The target is S-adenosylmethionine decarboxylase proenzyme from Enterobacterales: MLTDKKDSSGFSFNGNHVFAEFYGVEDSLLNDENYLSEIMRNAVEVCGATILNETSHKFYPEGVTTLLLLSESHASIHTYPSHTAAFVDIFTCGDCDPKVAIQQIEKALKPKKVHSTCIIRGETNND

The starting binder, a 74-residue minibinder, is: GEEMEELEEEERKLIKLIRIMRLMIRELRELLRQNPGRREIRISYEPHLQALHWAIAFLREVRRRKRELEEAAQ

Folding the sequences together gives this model.
Amino acid sequence: MLTDKKDSSGFSFNGNHVFAEFYGVEDSLLNDENYLSEIMRNAVEVCGATILNETSHKFYPEGVTTLLLLSESHASIHTYPSHTAAFVDIFTCGDCDPKVAIQQIEKALKPKKVHSTCIIRGETNND
Amino acid sequence: GEEMEELEEEERKLIKLIRIMRLMIRELRELLRQNPGRREIRISYEPHLQALHWAIAFLREVRRRKRELEEAAQ
Repeated sequence: MLTDKKDSSGFSFNGNHVFAEFYGVEDSLLNDENYLSEIMRNAVEVCGATILNETSHKFYPEGVTTLLLLSESHASIHTYPSHTAAFVDIFTCGDCDPKVAIQQIEKALKPKKVHSTCIIRGETNND
Repeated sequence: GEEMEELEEEERKLIKLIRIMRLMIRELRELLRQNPGRREIRISYEPHLQALHWAIAFLREVRRRKRELEEAAQ
């Protein structure tokens, strides 16, 4: 008798999900939609991710949102120029390490302070 | 005309942005439920909600302007 597999609504691979807060960023950078898109594309490509789709919007009175869809993963940045802050969320599967992507973003944004944390998701749960 | 074409393109872009943000918000909400004390997830979640609110407001404005142009063309 073959044992039936349980519902596998999750990934069969593990992934790394980083949440990063950037503070003390020059506000002109946080209003530059094209530069922010370039930063995000470069950051995820450096760690080996493939970009399937991108959408962005510059809001009135301020702030940019850029969303990237990656192969079975995603990345986002939301900016608040009046607070000199940006918030980044990167989830990658496979061998891509999103901490590498965060380092690229940090070099580009030149923040005074960064807070980040990483959560491992997917098949890493025992049982 | 040209303005109508621009409004239709902006509408499509806003709808796509809203759909993708709703998916990310649902995922972040589930992560918060699984990790109720993790401030870092909540801090990422709140900007997504704010951007969604702004995107819906912009979409309403785009749709309002499209209706005005359609009525003026009658």

Two binder helices lie across the target's strands, where hydrophobic F19, L67 and L69 mix with polar H74, S76 and H78. All structures and binding effects here are computed, not measured. Each candidate changes the parent sequence, the best binder so far, and “position” always refers to the binder.

Problem: State how Q to V at position 50, A to I at 51 and W to M at 54 alter the interaction.

Solution: The predicted interaction is greatly diminished. In the second helix, Q50 hydrogen-bonds to target Y80, while A51 and W54 touch target F59. Valine cannot keep that bond, but the candidate has no reliable placement, and no single change can be blamed.

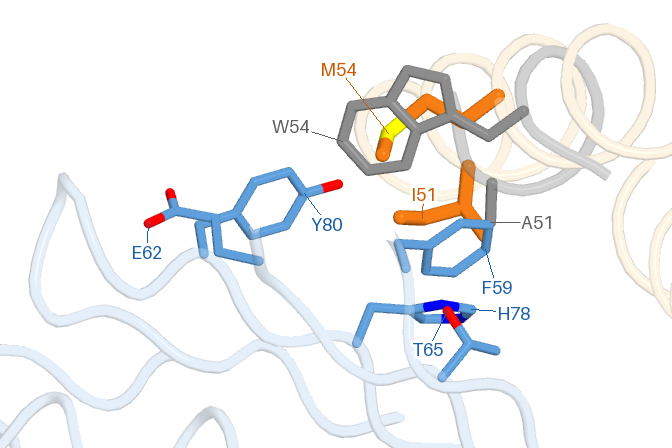
Binder changes A51I and W54M near target F59 and Y80, with old side chains gray, new ones orange and target residues blue. Here and below, any dashes link polar atoms that lie close in one sampled model; only those that persist from model to model count as bonds in the text.

Problem: Is H to L at position 48 deleterious to binding?

Solution: Yes, severely so in prediction. Binder H48 hydrogen-bonds to target S76 and H78. Leucine's side chain can do neither, which probably explains why no convincing complex forms.

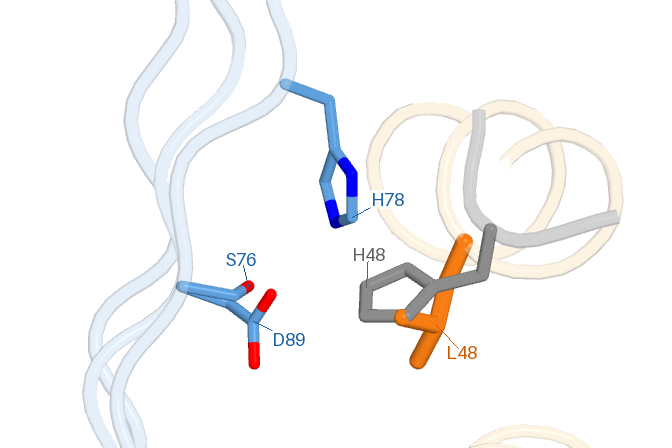
Binder change H48L near target S76, H78 and D89.

Problem: Do L to Q at position 17, E to L at 27 and W to Y at 54 weaken the interaction?

Solution: Yes, the predicted interaction weakens sharply, leaving the placement uncertain. In the first helix, L17 rests on target T55, H57 and L67, while E27 hydrogen-bonds to target H74 and forms a salt bridge with target R121. Losing hydrophobic packing, charge or the tryptophan could each contribute.

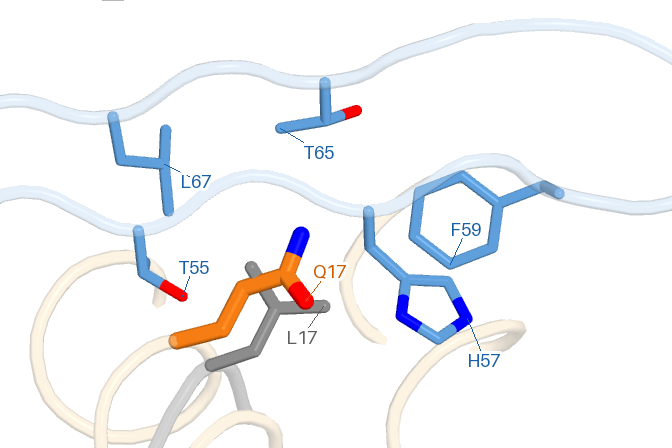
Binder change L17Q near target T55, H57 and L67.

Problem: Classify the effect on binding of E to Y at position 27 and S to I at 44.

Solution: Greatly decreased in prediction, with no dependable complex. Tyrosine cannot keep the salt bridge, and isoleucine adds bulk where binder S44 meets target F19. Either might be responsible.

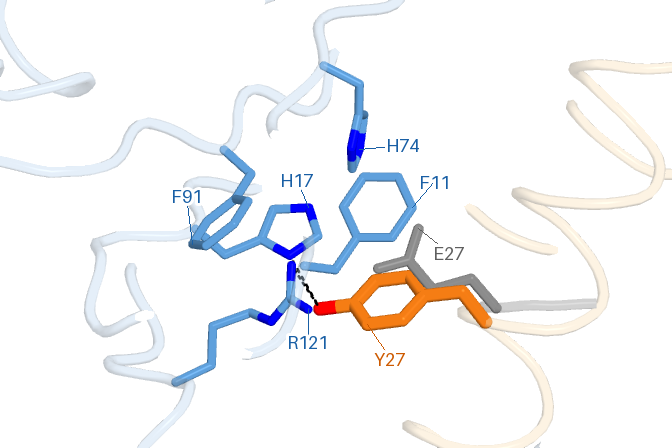
Binder change E27Y near target H74 and R121.

Problem: State how E to D at position 10, K to R at 16 and E to W at 27 alter the interaction.

Solution: The modelled interaction is greatly diminished, and its geometry uncertain. Binder E10 only grazes target H57, and binder K16 hydrogen-bonds to target N53. Both changes there preserve charge, making the lost acid at position 27 the likeliest cause.

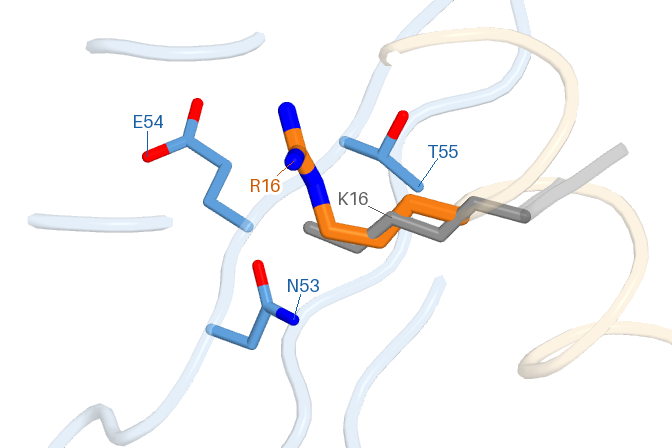
Binder change K16R near target N53, E54 and T55.

Problem: Is M to S at position 24 deleterious to binding?

Solution: Yes, it is predicted to be very damaging. From the first helix, M24 lies against target L67 and H74. Serine is probably too short and polar to fill that space, and the binder finds no clear seat.

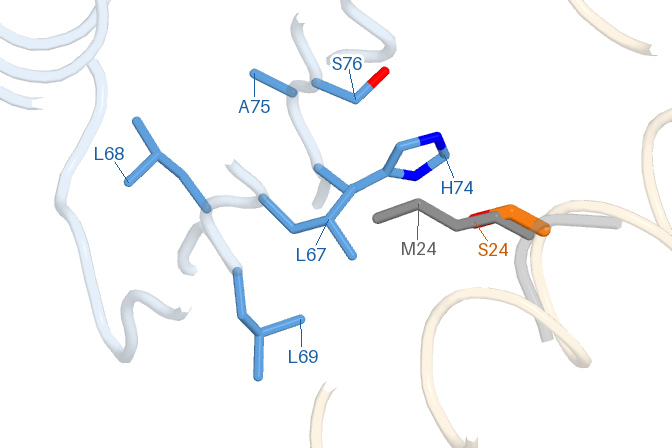
Binder change M24S near target L67 and H74.

Problem: Do I to M at position 20 and L to F at 31 weaken the interaction?

Solution: Yes, the predicted interaction weakens. Position 20 keeps target L67 and L69 and adds N53, T55 and L68. Position 31 keeps target R121 and adds H17, F19 and I119. Binder R38, however, loses its hydrogen bond to target T117. More contact need not mean a better fit.

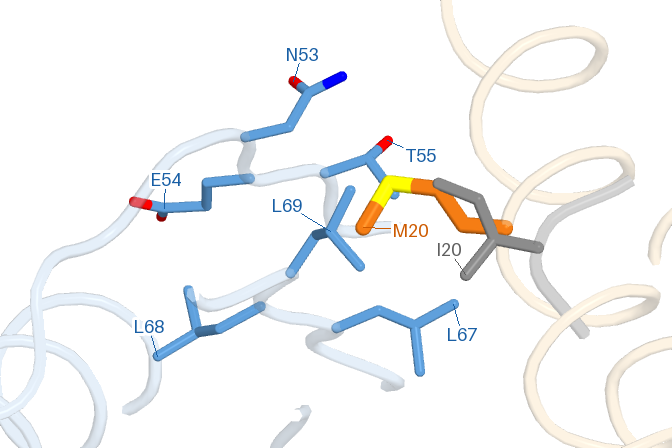
Binder change I20M near target T55, L67 and L69.

Problem: Classify the effect on binding of I to L at position 41.

Solution: Predicted binding is decreased. Both isomers touch target F19 and I119 from the second helix, and binder L17 even gains target S56. The contacts do not explain this loss.

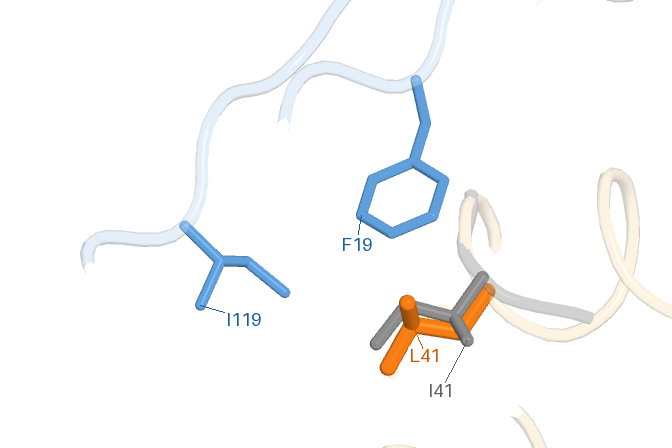
Binder change I41L near target F19 and I119.

Problem: State how I to Q at position 20 alters the interaction.

Solution: The computed interaction is diminished. Glutamine trades packing against target L67 and L69 for a hydrogen bond to target T55, apparently a poor exchange beside two leucines.

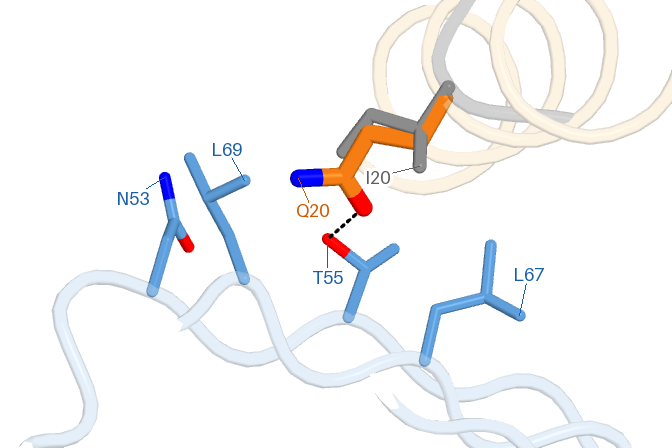
Binder change I20Q near target T55, L67 and L69.

Problem: Are K to N at position 16, R to V at 38 and S to R at 44 deleterious to binding?

Solution: Yes, strongly so in prediction, and no trustworthy complex emerges. Binder K16 and loop residue R38 supply hydrogen bonds to target N53 and T117, which shorter replacements may lose. Arginine at position 44 may also crowd target F19.

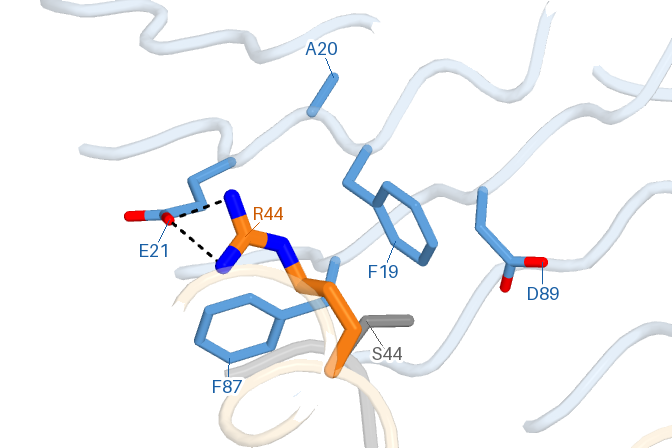
Binder change S44R near target F19, E21 and D89.

Problem: Does M to F at position 24 weaken the interaction?

Solution: No, the predicted interaction tightens. Phenylalanine keeps target L67 and H74 and also reaches L69 and S76. Taken with the serine result, this suggests a space suited to a large hydrophobic side chain. This candidate becomes the parent sequence.

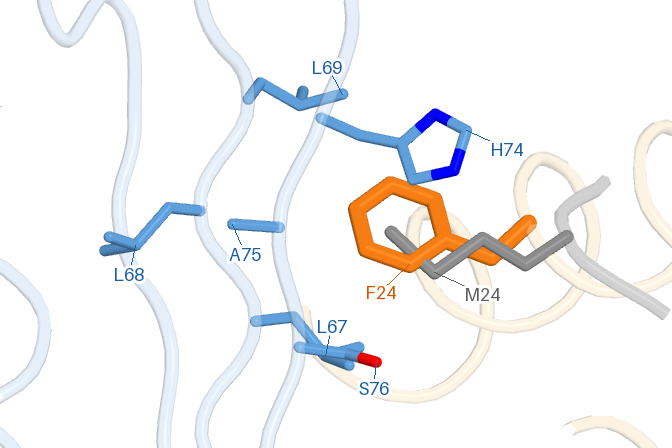
Binder change M24F near target L67, L69, H74 and S76.

Problem: Classify the effect on binding of F to E at position 24, R to N at 38 and E to N at 40.

Solution: Greatly decreased in prediction, with no settled placement. Glutamate would put a charge against the target's leucines, a plausible cost. The contacts of binder R38 and E40 with target I119 and T117 may suffer too.

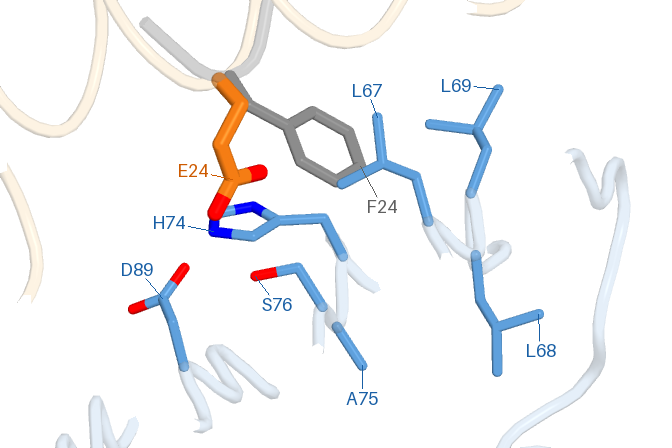
Binder change F24E near target L67, L69 and H74.

Problem: State how M to L at position 21 and F to E at 58 alter the interaction.

Solution: The predicted interaction is enhanced. Leucine, like methionine, touches target L67. Glutamate keeps phenylalanine's contact with target H57 and adds a hydrogen bond to it. That bond may help, though neither change is tested alone. Both enter the parent sequence.

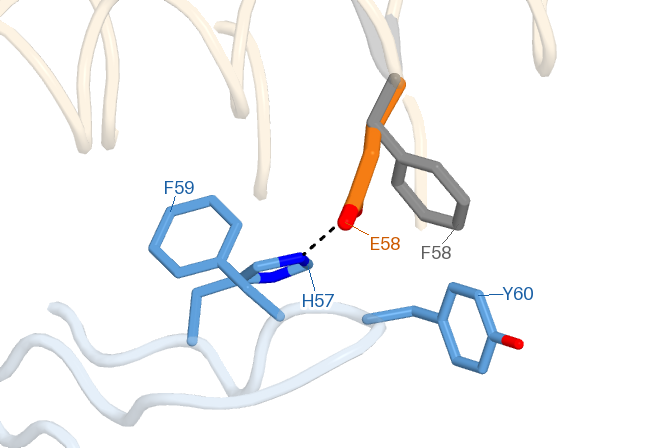
Binder change F58E near target H57 and F59.

Problem: Are L to P at position 28, E to Q at 40 and S to L at 44 deleterious to binding?

Solution: No, they are predicted to be roughly neutral. Position 28 loses target F19 as position 40 gains it. Binder L44 packs against target H17, F19 and D89 but forfeits serine's hydrogen bond to D89, and binder H48 loses its bond to target H78. Gains and losses seem to cancel, and the parent sequence stays.

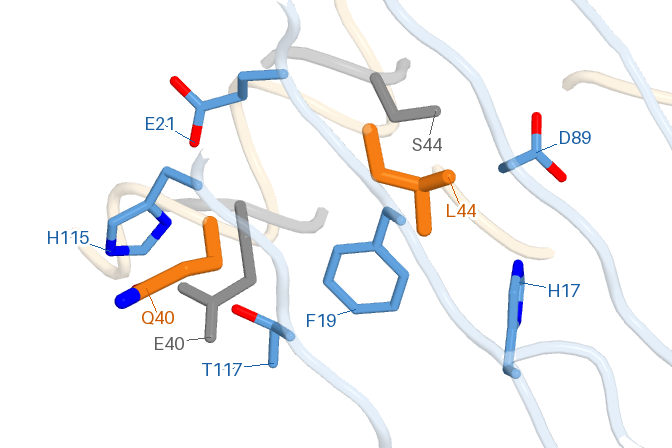
Binder changes S44L and E40Q near target F19, D89 and T117.

Problem: Do L to E at position 28 and L to F at 31 weaken the interaction?

Solution: No, the modelled interaction is essentially unaffected. Both positions leave target F19, and the glutamate sits near like-charged target D89. New packing may compensate: binder F31 reaches target I119, while binder E40 and I43 pick up target F19. Neither change is kept.

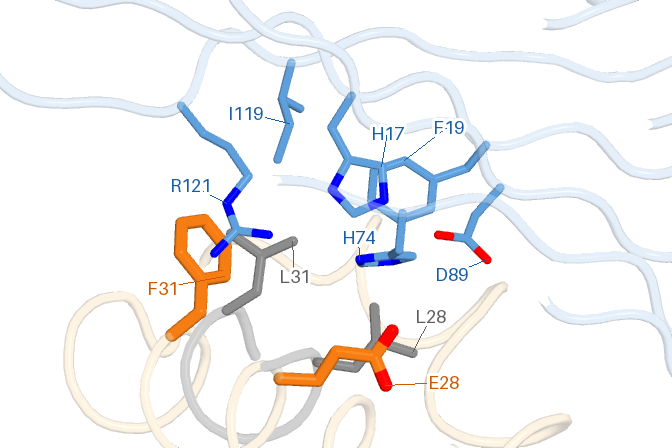
Binder changes L31F and L28E near target F19, D89 and I119.

Problem: Classify the effect on binding of L to M at position 23, E to D at 27 and W to N at 54.

Solution: Predicted binding is increased. Position 23, previously without a steady partner, meets F11 in a target loop, as does binder F24. Aspartate keeps the salt bridge to target R121, touches F11 and hydrogen-bonds to target S9 and H74, despite the nearby negative charge of target D7. Asparagine still touches target F59. Engaging the loop may explain the gain, but no change is isolated, and all three are kept.

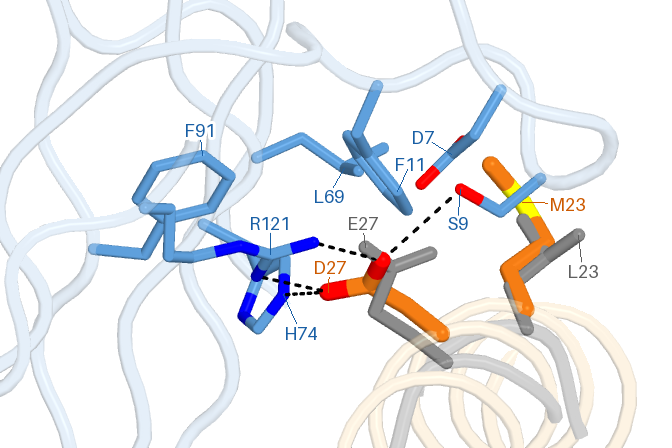
Binder changes E27D and L23M near target S9, F11, H74 and R121.

This last candidate is the best overall, carrying L21, M23, F24, D27, N54 and E58, and is predicted to bind far better than the start: GEEMEELEEEERKLIKLIRILRMFIRDLRELLRQNPGRREIRISYEPHLQALHNAIAELREVRRRKRELEEAAQ

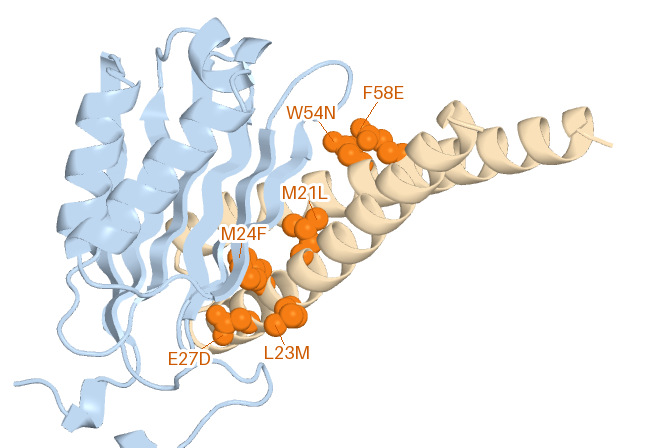
The final complex, with the target pale blue, the binder pale orange and side chains that differ from the start as orange spheres.

What, then, does this target want? In the first helix, the predictions favor hydrophobic side chains facing target L67 and L69, notably phenylalanine at position 24 and isoleucine at 20. They also favor an acid at position 27 beside target R121 and methionine at 23 against target F11, though that evidence comes from combined changes. In the second helix, they favor isoleucine at position 41, hydrogen-bonding histidine at 48 and, less certainly, glutamate at 58. Position 54 need not be aromatic.

The predictions argue against serine or an acid at position 24, glutamine at 20, leucine at 41 or 48, and bulky uncharged residues at 27. Extra contacts alone do not ensure better predicted binding; each side chain should suit the surface it faces.